A lone tyrosine, set in a loop just ahead of a helix rich in greasy side chains, was the most distinctive residue of this site. The target was a pentapeptide repeat-containing protein from Mariprofundus, possibly just one domain of it, and the binder was a nanobody. Every structure here was computed, and every effect rests on how a predicted interface was rated, with nothing measured.

The target read: MEDVTDNPLKKKICRLLQDGMVEEVNTLLAGRDVFSLAGANLRSANLQGLHANGIDFSNAYFRSANLKGLDMRSCTLEGASLHGAKIAGTYFPEELMPDEILLSVSHGTRLRYR

The nanobody started as: QVQLQESGGGLVQAGGSLRLSCAASGRTFIIDLMGWYRQAPGKERELVATIRSSGSTYYADSVRGRFTIARDNAKNTVYLQMNSLNPEDTAVYYCNAQLFNRAERLFDEYWGQGTQVTVSS

The two are predicted to dock like this:
């Protein structure tokens, strides 16, 4: 898990998300304004129901992840990759143009803010 | 609101060619991204090729050089020309479309019902 930082809480949160334990993550992060999961490997993770506000997902990997219905408007997503991710109903930050998001879904390119 | 109808699948011998078509109906303006996925029995659905409304294309490594994707924006129709087919290309091919709903600021995704392509030895 080389993409996880040395922070023990980050490692725990990443593992819980990889295992689909979204409600546990919601509990652990409750009351925090921000939290960094930069570089996290979330390939194939089902993130539905995650309270994602304030999470830094810079450079994270969402290949084939399920992001349906997530509110990510206050997330940081620069450098993240969405190859094959399910994004129907997902709210993205205004800095990401729709074409950029679809390019990442189709080609796995890293997201660039405008 | 958008319905996708695939056509052009069938049985073909190895080395042969097929052309798939997918027409989108429901009077959308221009669909931002159209493409093809395929799923062989017992395997995950995989991306084959996509084309953006700008004409920019993407191909999976397994089909690059053999398949060509094209679109007619006036008809909201996407085509997949499949040449040099081999038995590994046998699968159900699904048309996919994604468009950004500006009023809701969300992506809508649509799938066709699939068309069978079978490549015999």
């Amino acid at each position: 898990m080389e993409d996880v930082t040395d922070n023990p809480l980050k490692k725990k949160i990443c593992r819980l998300l990889q295992d689909g334990m979204v409600e546990e993550v919601n509990t652990l992060l409750a009351g925090r304004d921000v939290f960094s999961l930069a570089g996290a490997n979330l390939r194939s993770a089902n993130l539905q129901g995650l309270h994602a506000n304030g999470i830094d997902f810079s450079n994270a990997y969402f290949r084939s992840a399920n992001l349906k219905g997530l509110d990510m408007r206050s997330c940081t997503l620069e450098g993240a990759s969405l190859h094959g991710a399910k994004i129907a109903g997902t709210y993205f930050p205004e800095e990401l143009m729709p074409d950029e998001i679809l390019l990442s879904v189709s080609h796995g390119t890293r997201l660039r803010y405008r | 609101q958008v319905q996708l109808q695939e056509s052009g699948g069938g049985l073909v011998q190895a080395g042969g060619s097929l052309r798939l078509s997918c027409a989108a109906s429901g009077r959308t303006f221009i669909i931002d991204l159209m493409g093809w996925y395929r799923q062989a029995p017992g395997k995950e659905r995989e991306l084959v090729a996509t084309i953006r409304s700008s004409g920019s294309t993407y191909y999976a490594d397994s089909v690059r050089g053999r398949f060509t994707i094209a679109r007619d924006n006036a008809k909201n129709t996407v085509y997949l020309q499949m040449n040099s087919l081999n038995p590994e290309d046998t699968a159900v091919y699904y048309c996919n479309a994604q468009l950004f709903n500006r009023a809701e600021r969300l992506f809508d995704e649509y799938w066709g019902q699939g068309t069978q392509v079978t490549v015999s030895s």

Numbering ran straight along each chain, with no antibody scheme. The starting design, which had no reliable modelled pose, served as the current lead until something beat it.

We begin with F107Y, in the binder's CDR3, where the phenylalanine had no contacts we could trust. Following this replacement, predicted binding was reduced. The tyrosine version had no reliable pose either, so the structures could not explain the cost of the added hydroxyl.

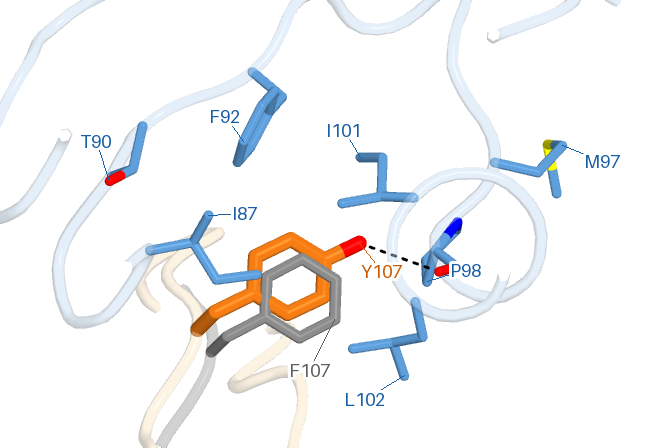
Binder replacement F107Y near target I87, F92, P98, I101 and L102, with the old side chain gray, the new one orange and the target's residues blue. In every panel, a dashed line is a polar contact in that particular model; the description keeps to bonds found in a majority of the models.

Next door was L106Y, at a leucine whose partners were equally uncertain. Applied to this binder, it yielded a design predicted to bind about as well as the current lead. The pose stayed unresolved, so the tie told us little, and leucine remained.

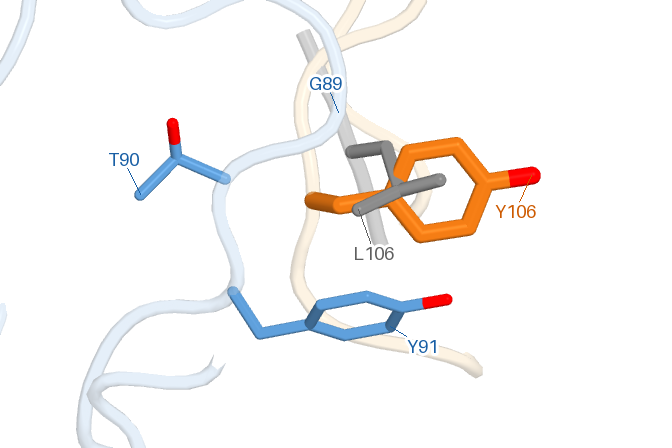
Binder replacement L106Y near target G89, T90 and Y91.

Then we looked at Y58E in CDR2, again with no dependable contacts for the old residue. The predicted call was reduced binding. Trading an aromatic ring for a charge may have removed useful packing surface, but the variant offered no trustworthy pose to check.

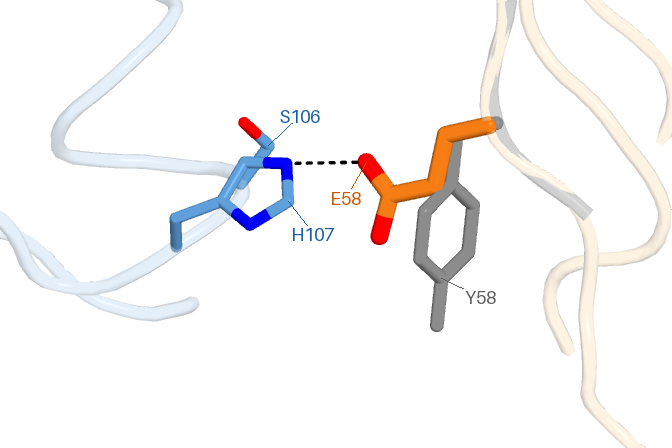
Binder replacement Y58E near target S106 and H107, with the old binder laid onto the new pose.

The next trial paired R52T with T57I, at CDR2 positions that had no established partners. Following these replacements, predicted binding was enhanced, and both entered the current lead. We now had a pose to read: the binder's I57 made a backbone hydrogen bond to target H107, while T52 had no steady contact. Shedding a long, charged arginine might have let the loop approach, but neither change was tested alone.

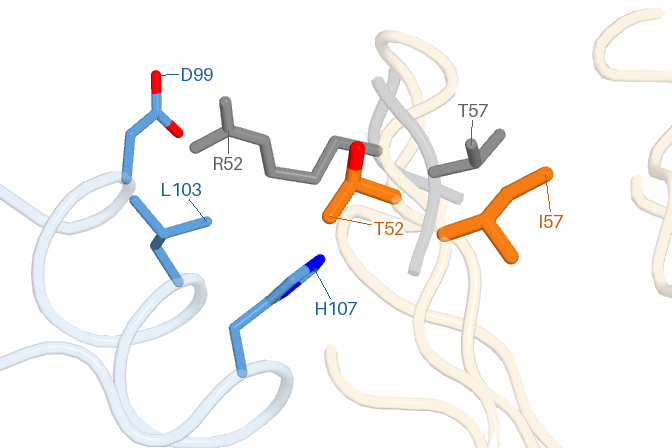
Binder replacements R52T and T57I near target D99, L103 and H107.

In that pose, the binder's L106 lay against target G89, T90 and Y91, and we came to L106F. It yielded a much looser binder in the prediction, with no credible pose. A rigid ring probably sat badly against this stretch of loop. Tyrosine had tied earlier, but in a design with no settled pose to lose.

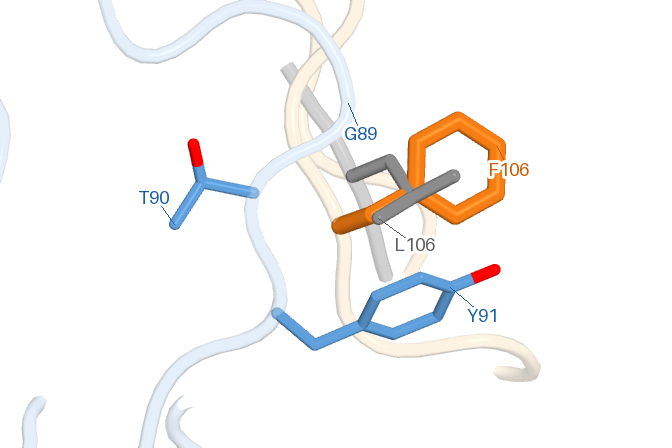
Binder replacement L106F near target G89, T90 and Y91.

Over in CDR1, L33F changed a leucine that rested on L102 of the target's helix. The predicted call was a large loss of binding. The model could no longer place the nanobody with confidence, perhaps because a ring crowded a spot where leucine had fitted against leucine.

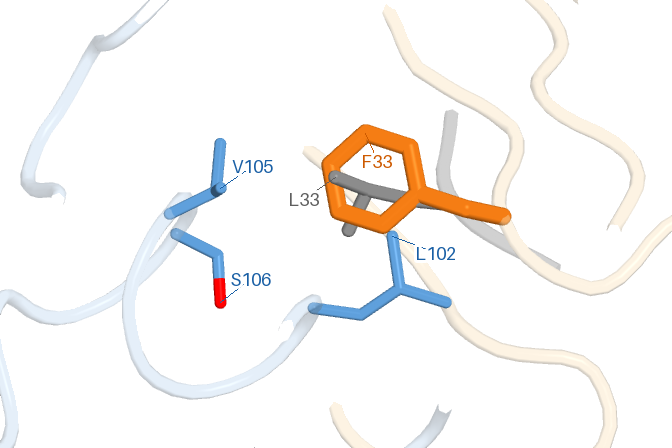
Binder replacement L33F near target L102, V105 and S106.

Back in CDR3, E104G removed a glutamate that only grazed target Y91. Following it, predicted binding was greatly reduced, and the pose became unreliable. So faint a contact hardly explains that. Glycine frees the backbone, and it may have loosened the loop carrying the neighbouring contact residues.

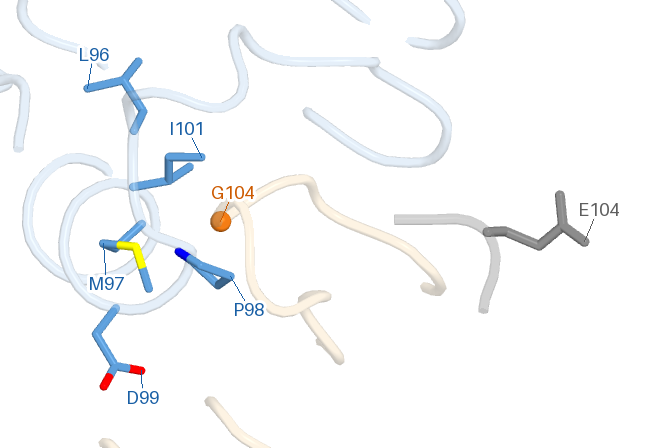
Binder replacement E104G near target L96, P98, D99 and I101, with the variant laid onto the earlier design's pose.

R105N and F107L came together. The binder's R105 had leaned on target E94, while its F107 nestled among I87, F92, P98, I101 and L102 and shared a backbone hydrogen bond with G89. The pair yielded a far looser predicted binder, without a dependable pose. Asparagine lacks arginine's reach and charge, and leucine fills less space than phenylalanine, so either could have been responsible.

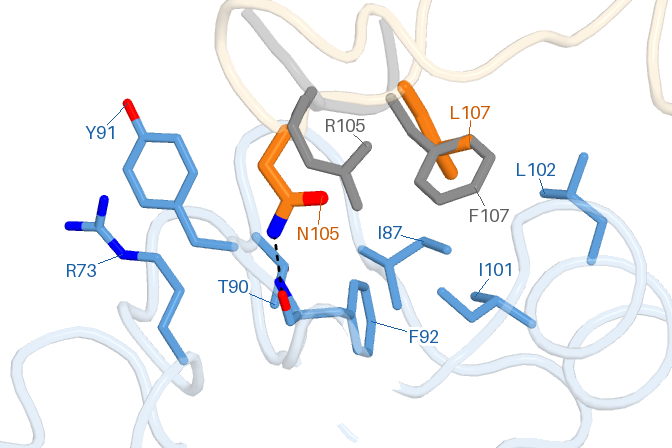
Binder replacements R105N and F107L near target I87, Y91, F92, I101 and L102.

We turned to F100W, at a CDR3 phenylalanine lying on target P98. The predicted call was enhanced binding, and tryptophan joined the current lead. It still lay on P98, plausibly offering the proline ring a broader aromatic face.

The rest of the interface shifted too. Binder Y58 and Q98 picked up target G84 and A88 respectively, and binder R105 hydrogen-bonded to the backbone of P93. The binder's I57 lost its bond to H107, and its D32 left both target L102 and the like-charged D99. The gain may have reflected this whole resettling.

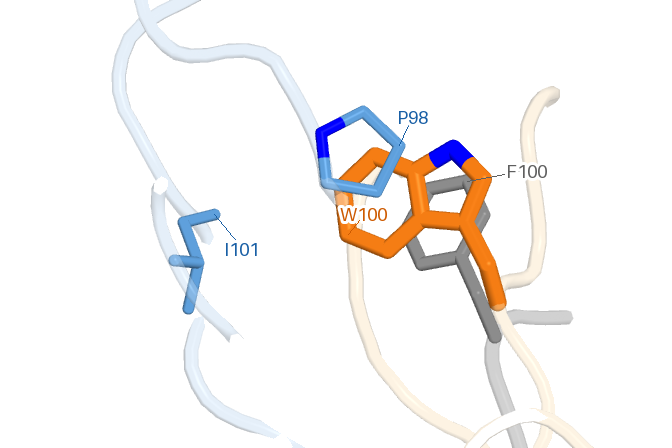
Binder replacement F100W near target P98 and I101.

Q98L with W100R then altered the binder's glutamine on target A88 and its tryptophan on target P98. Following the pair, predicted binding was sharply reduced, and no convincing pose remained. Arginine seemed a poor match for a nonpolar patch, and leucine gave up a polar amide, though we could not apportion the damage.

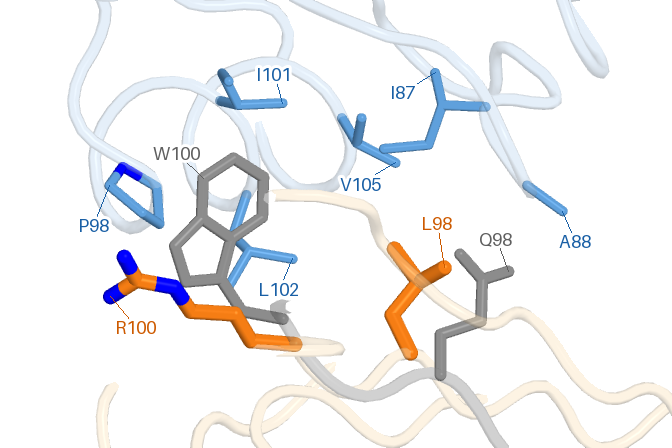
Binder replacements Q98L and W100R near target I87, A88, P98 and I101.

L33Y revisited the binder leucine that touched target L102. Applied to the current lead, it yielded a much looser predicted binder that could not be placed reliably. Both rings tried here had now fared badly, which suggested a limit on size or shape, with or without a hydroxyl.

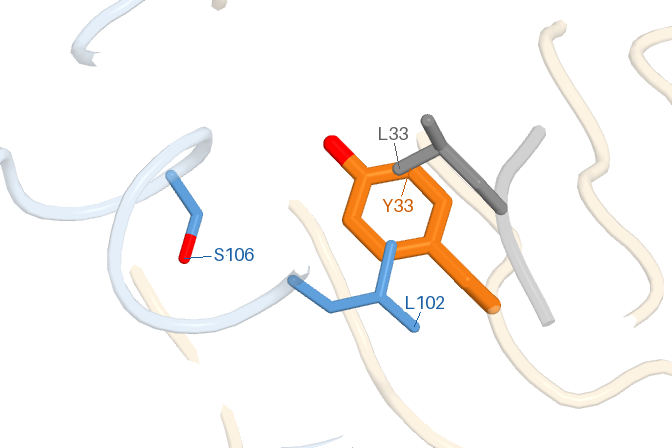
Binder replacement L33Y near target L102 and S106.

Next we looked at S56K, where the CDR2 serine hydrogen-bonded to target H107. The predicted call was greatly reduced binding, and the pose did not hold. Lysine may have sacrificed that bond while bringing a positive charge up against the histidine and the nonpolar residues nearby.

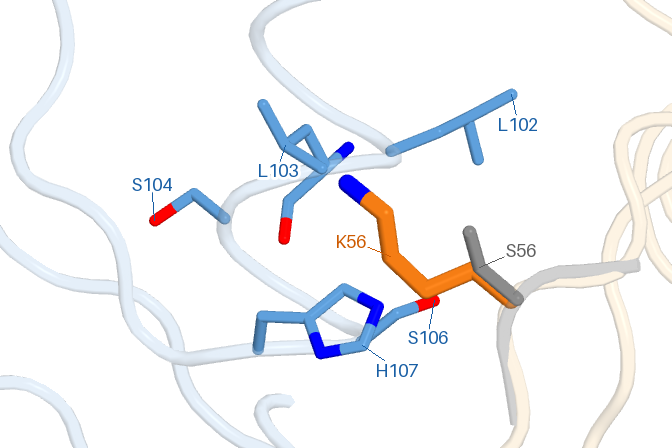
Binder replacement S56K near target L103, S106 and H107, with the variant laid onto the earlier design's pose.

Another trial combined L33F and W100A, at the binder residues resting on target L102 and P98 respectively. Following both, predicted binding fell steeply, leaving no trustworthy pose. Alanine would have left the proline largely uncovered, but L33F had already been very costly alone, so we learned little about the alanine itself.

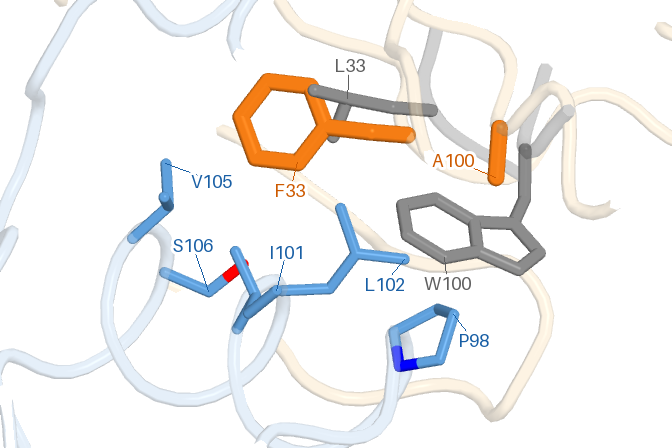
Binder replacements L33F and W100A near target P98, I101 and L102.

Then came Q98V with F107A. The binder's glutamine touched target A88, and its phenylalanine sat among I87, P98, I101 and L102, with its backbone bonded to G89. Together the replacements yielded a far looser binder in the model, again of uncertain pose. Emptying that hydrophobic pocket was a likely cause, although the valine may have contributed.

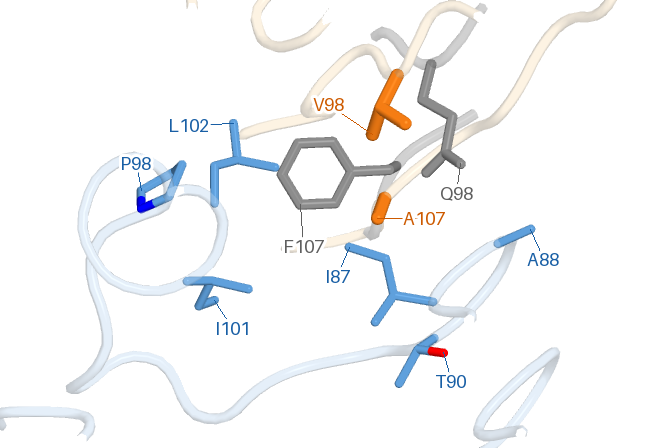
Binder replacements Q98V and F107A near target I87, A88, I101 and L102.

We returned to F107Y, now with the binder's phenylalanine seated in that same pocket. The predicted call was a large drop in binding, and confidence in the pose went with it. The only addition was a hydroxyl, so the pocket seemed to lack either the room or a hydrogen-bonding partner for it.

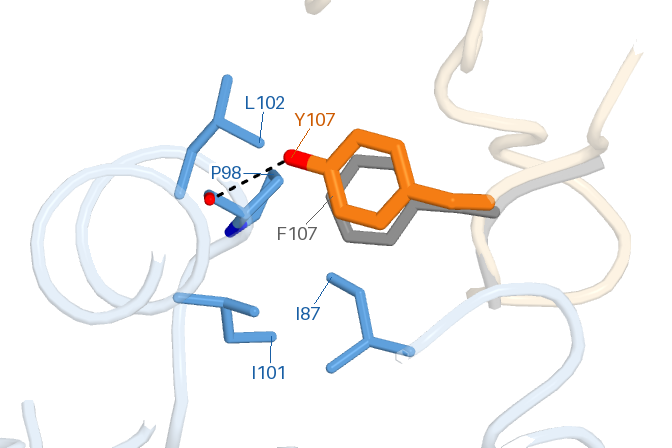
Binder replacement F107Y near target I87, P98, I101 and L102.

L106M changed the binder leucine lying on target G89 and Y91. Following this replacement, predicted binding was greatly enhanced, and methionine went into the current lead. It kept the same partners, while binder T52 gained contact with target L102 and binder W100 reached I101. An unbranched, flexible side chain may have followed the loop more closely than leucine or a ring could, letting the nanobody settle against the helix.

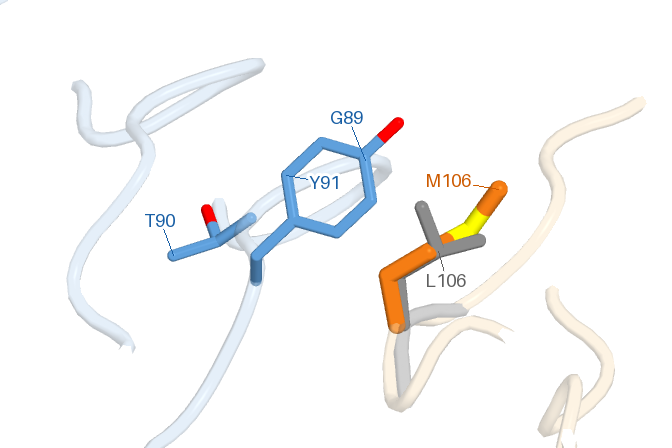
Binder replacement L106M near target G89, T90 and Y91.

For S56Q, the binder's serine was by now only brushing target L103, S106 and H107. The replacement yielded a binder predicted to be roughly equivalent to the current lead, so serine stayed. Glutamine lay against H107, and binder E104 rested on Y91, to no clear benefit. Since a longer neutral residue was tolerated, lysine's earlier trouble may have been its charge, although the background had changed.

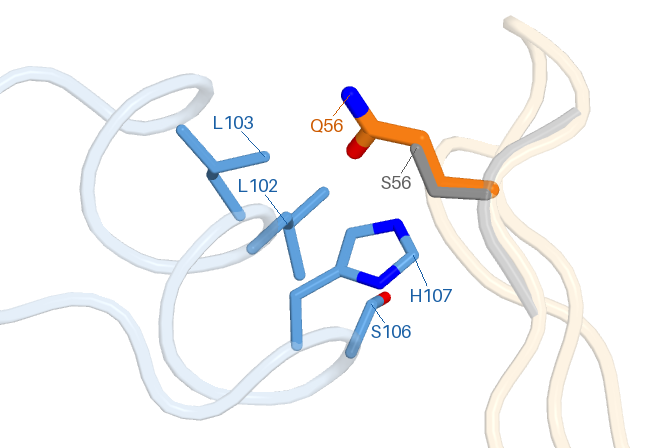
Binder replacement S56Q near target L102, L103, S106 and H107.

We looked at Q98M by itself, at the binder glutamine touching target A88. The predicted call was much weaker binding. A pose survived, with methionine on I87 instead, but binder L47 and Y58 lost target G84, and binder T52 lost L102. Reaching for a greasier partner may have shifted the nanobody away from its other contacts.

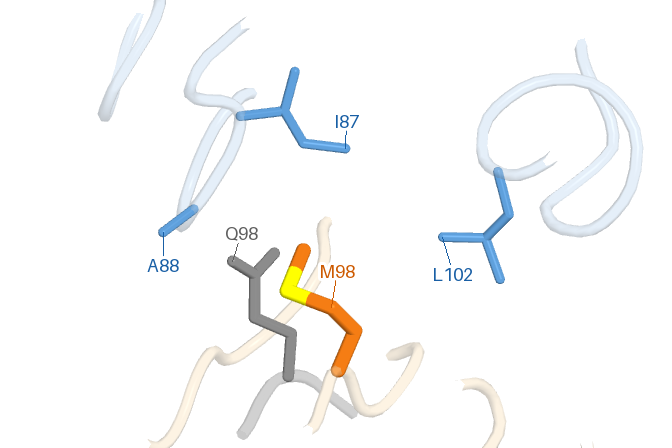
Binder replacement Q98M near target I87, A88 and L102.

F107V changed the binder ring held by target I87, P98, I101 and L102, beside the backbone bond to G89. Following it, predicted binding was greatly reduced, with no secure pose. Valine is hydrophobic but short and branched, so greasiness alone was apparently not enough to fill this pocket.

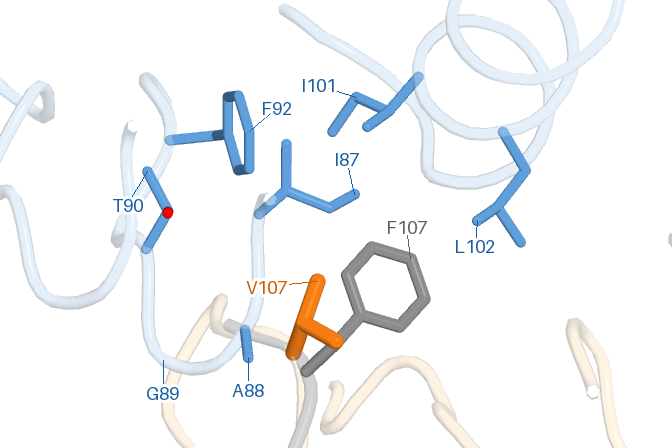
Binder replacement F107V near target I87, G89, F92, I101 and L102.

That left the design carrying R52T, T57I, F100W and L106M as the overall best. Its modelled interface was confident, and it was predicted to bind far better than the start.

Its sequence was: QVQLQESGGGLVQAGGSLRLSCAASGRTFIIDLMGWYRQAPGKERELVATITSSGSIYYADSVRGRFTIARDNAKNTVYLQMNSLNPEDTAVYYCNAQLWNRAERMFDEYWGQGTQVTVSS

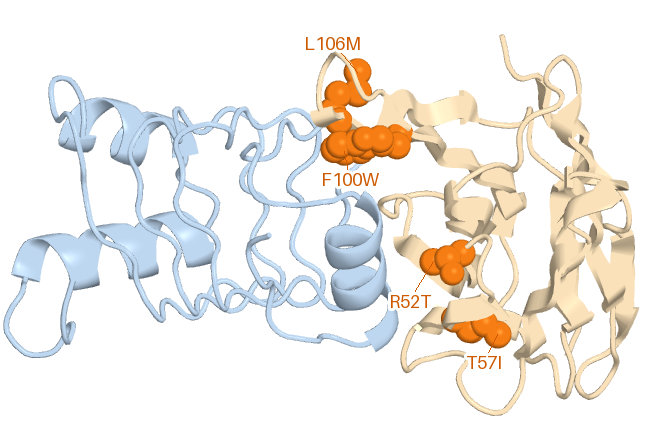
The whole final complex, with the target pale blue, the binder pale orange and the side chains that differ from the start shown as orange spheres.

So what did this target want? The predictions favored a CDR3 fitted closely between its loop and helix. At binder position 107 they favored phenylalanine, packed among target I87, P98, I101 and L102 and bonded backbone to backbone with G89. They preferred tryptophan at binder position 100, covering target P98 and I101, and flexible methionine at 106, along G89 and Y91. The binder's R105 lay on target E94 and hydrogen-bonded to the backbone of F92, P93, E94 and L96, though it was never replaced alone.

Around that core, the predictions favored leucine at binder position 33 against target L102, glutamine at 98 against A88, and tyrosine at 58 against H83, G84 and S106. Binder T52, also on L102, and I57 were supported only as a pair. Salt bridges from binder D61 to target R63 and from binder E109 to target K68 were modelled but untested.

What the predictions disfavored on the binder was a hydroxyl or a small side chain at 107, rings at 33, phenylalanine at 106, glycine at 104, lysine at 56, glutamate at 58 and methionine at 98. They favored nonpolar side chains of closely matched shape at the core, with the polar residues beside them preserved.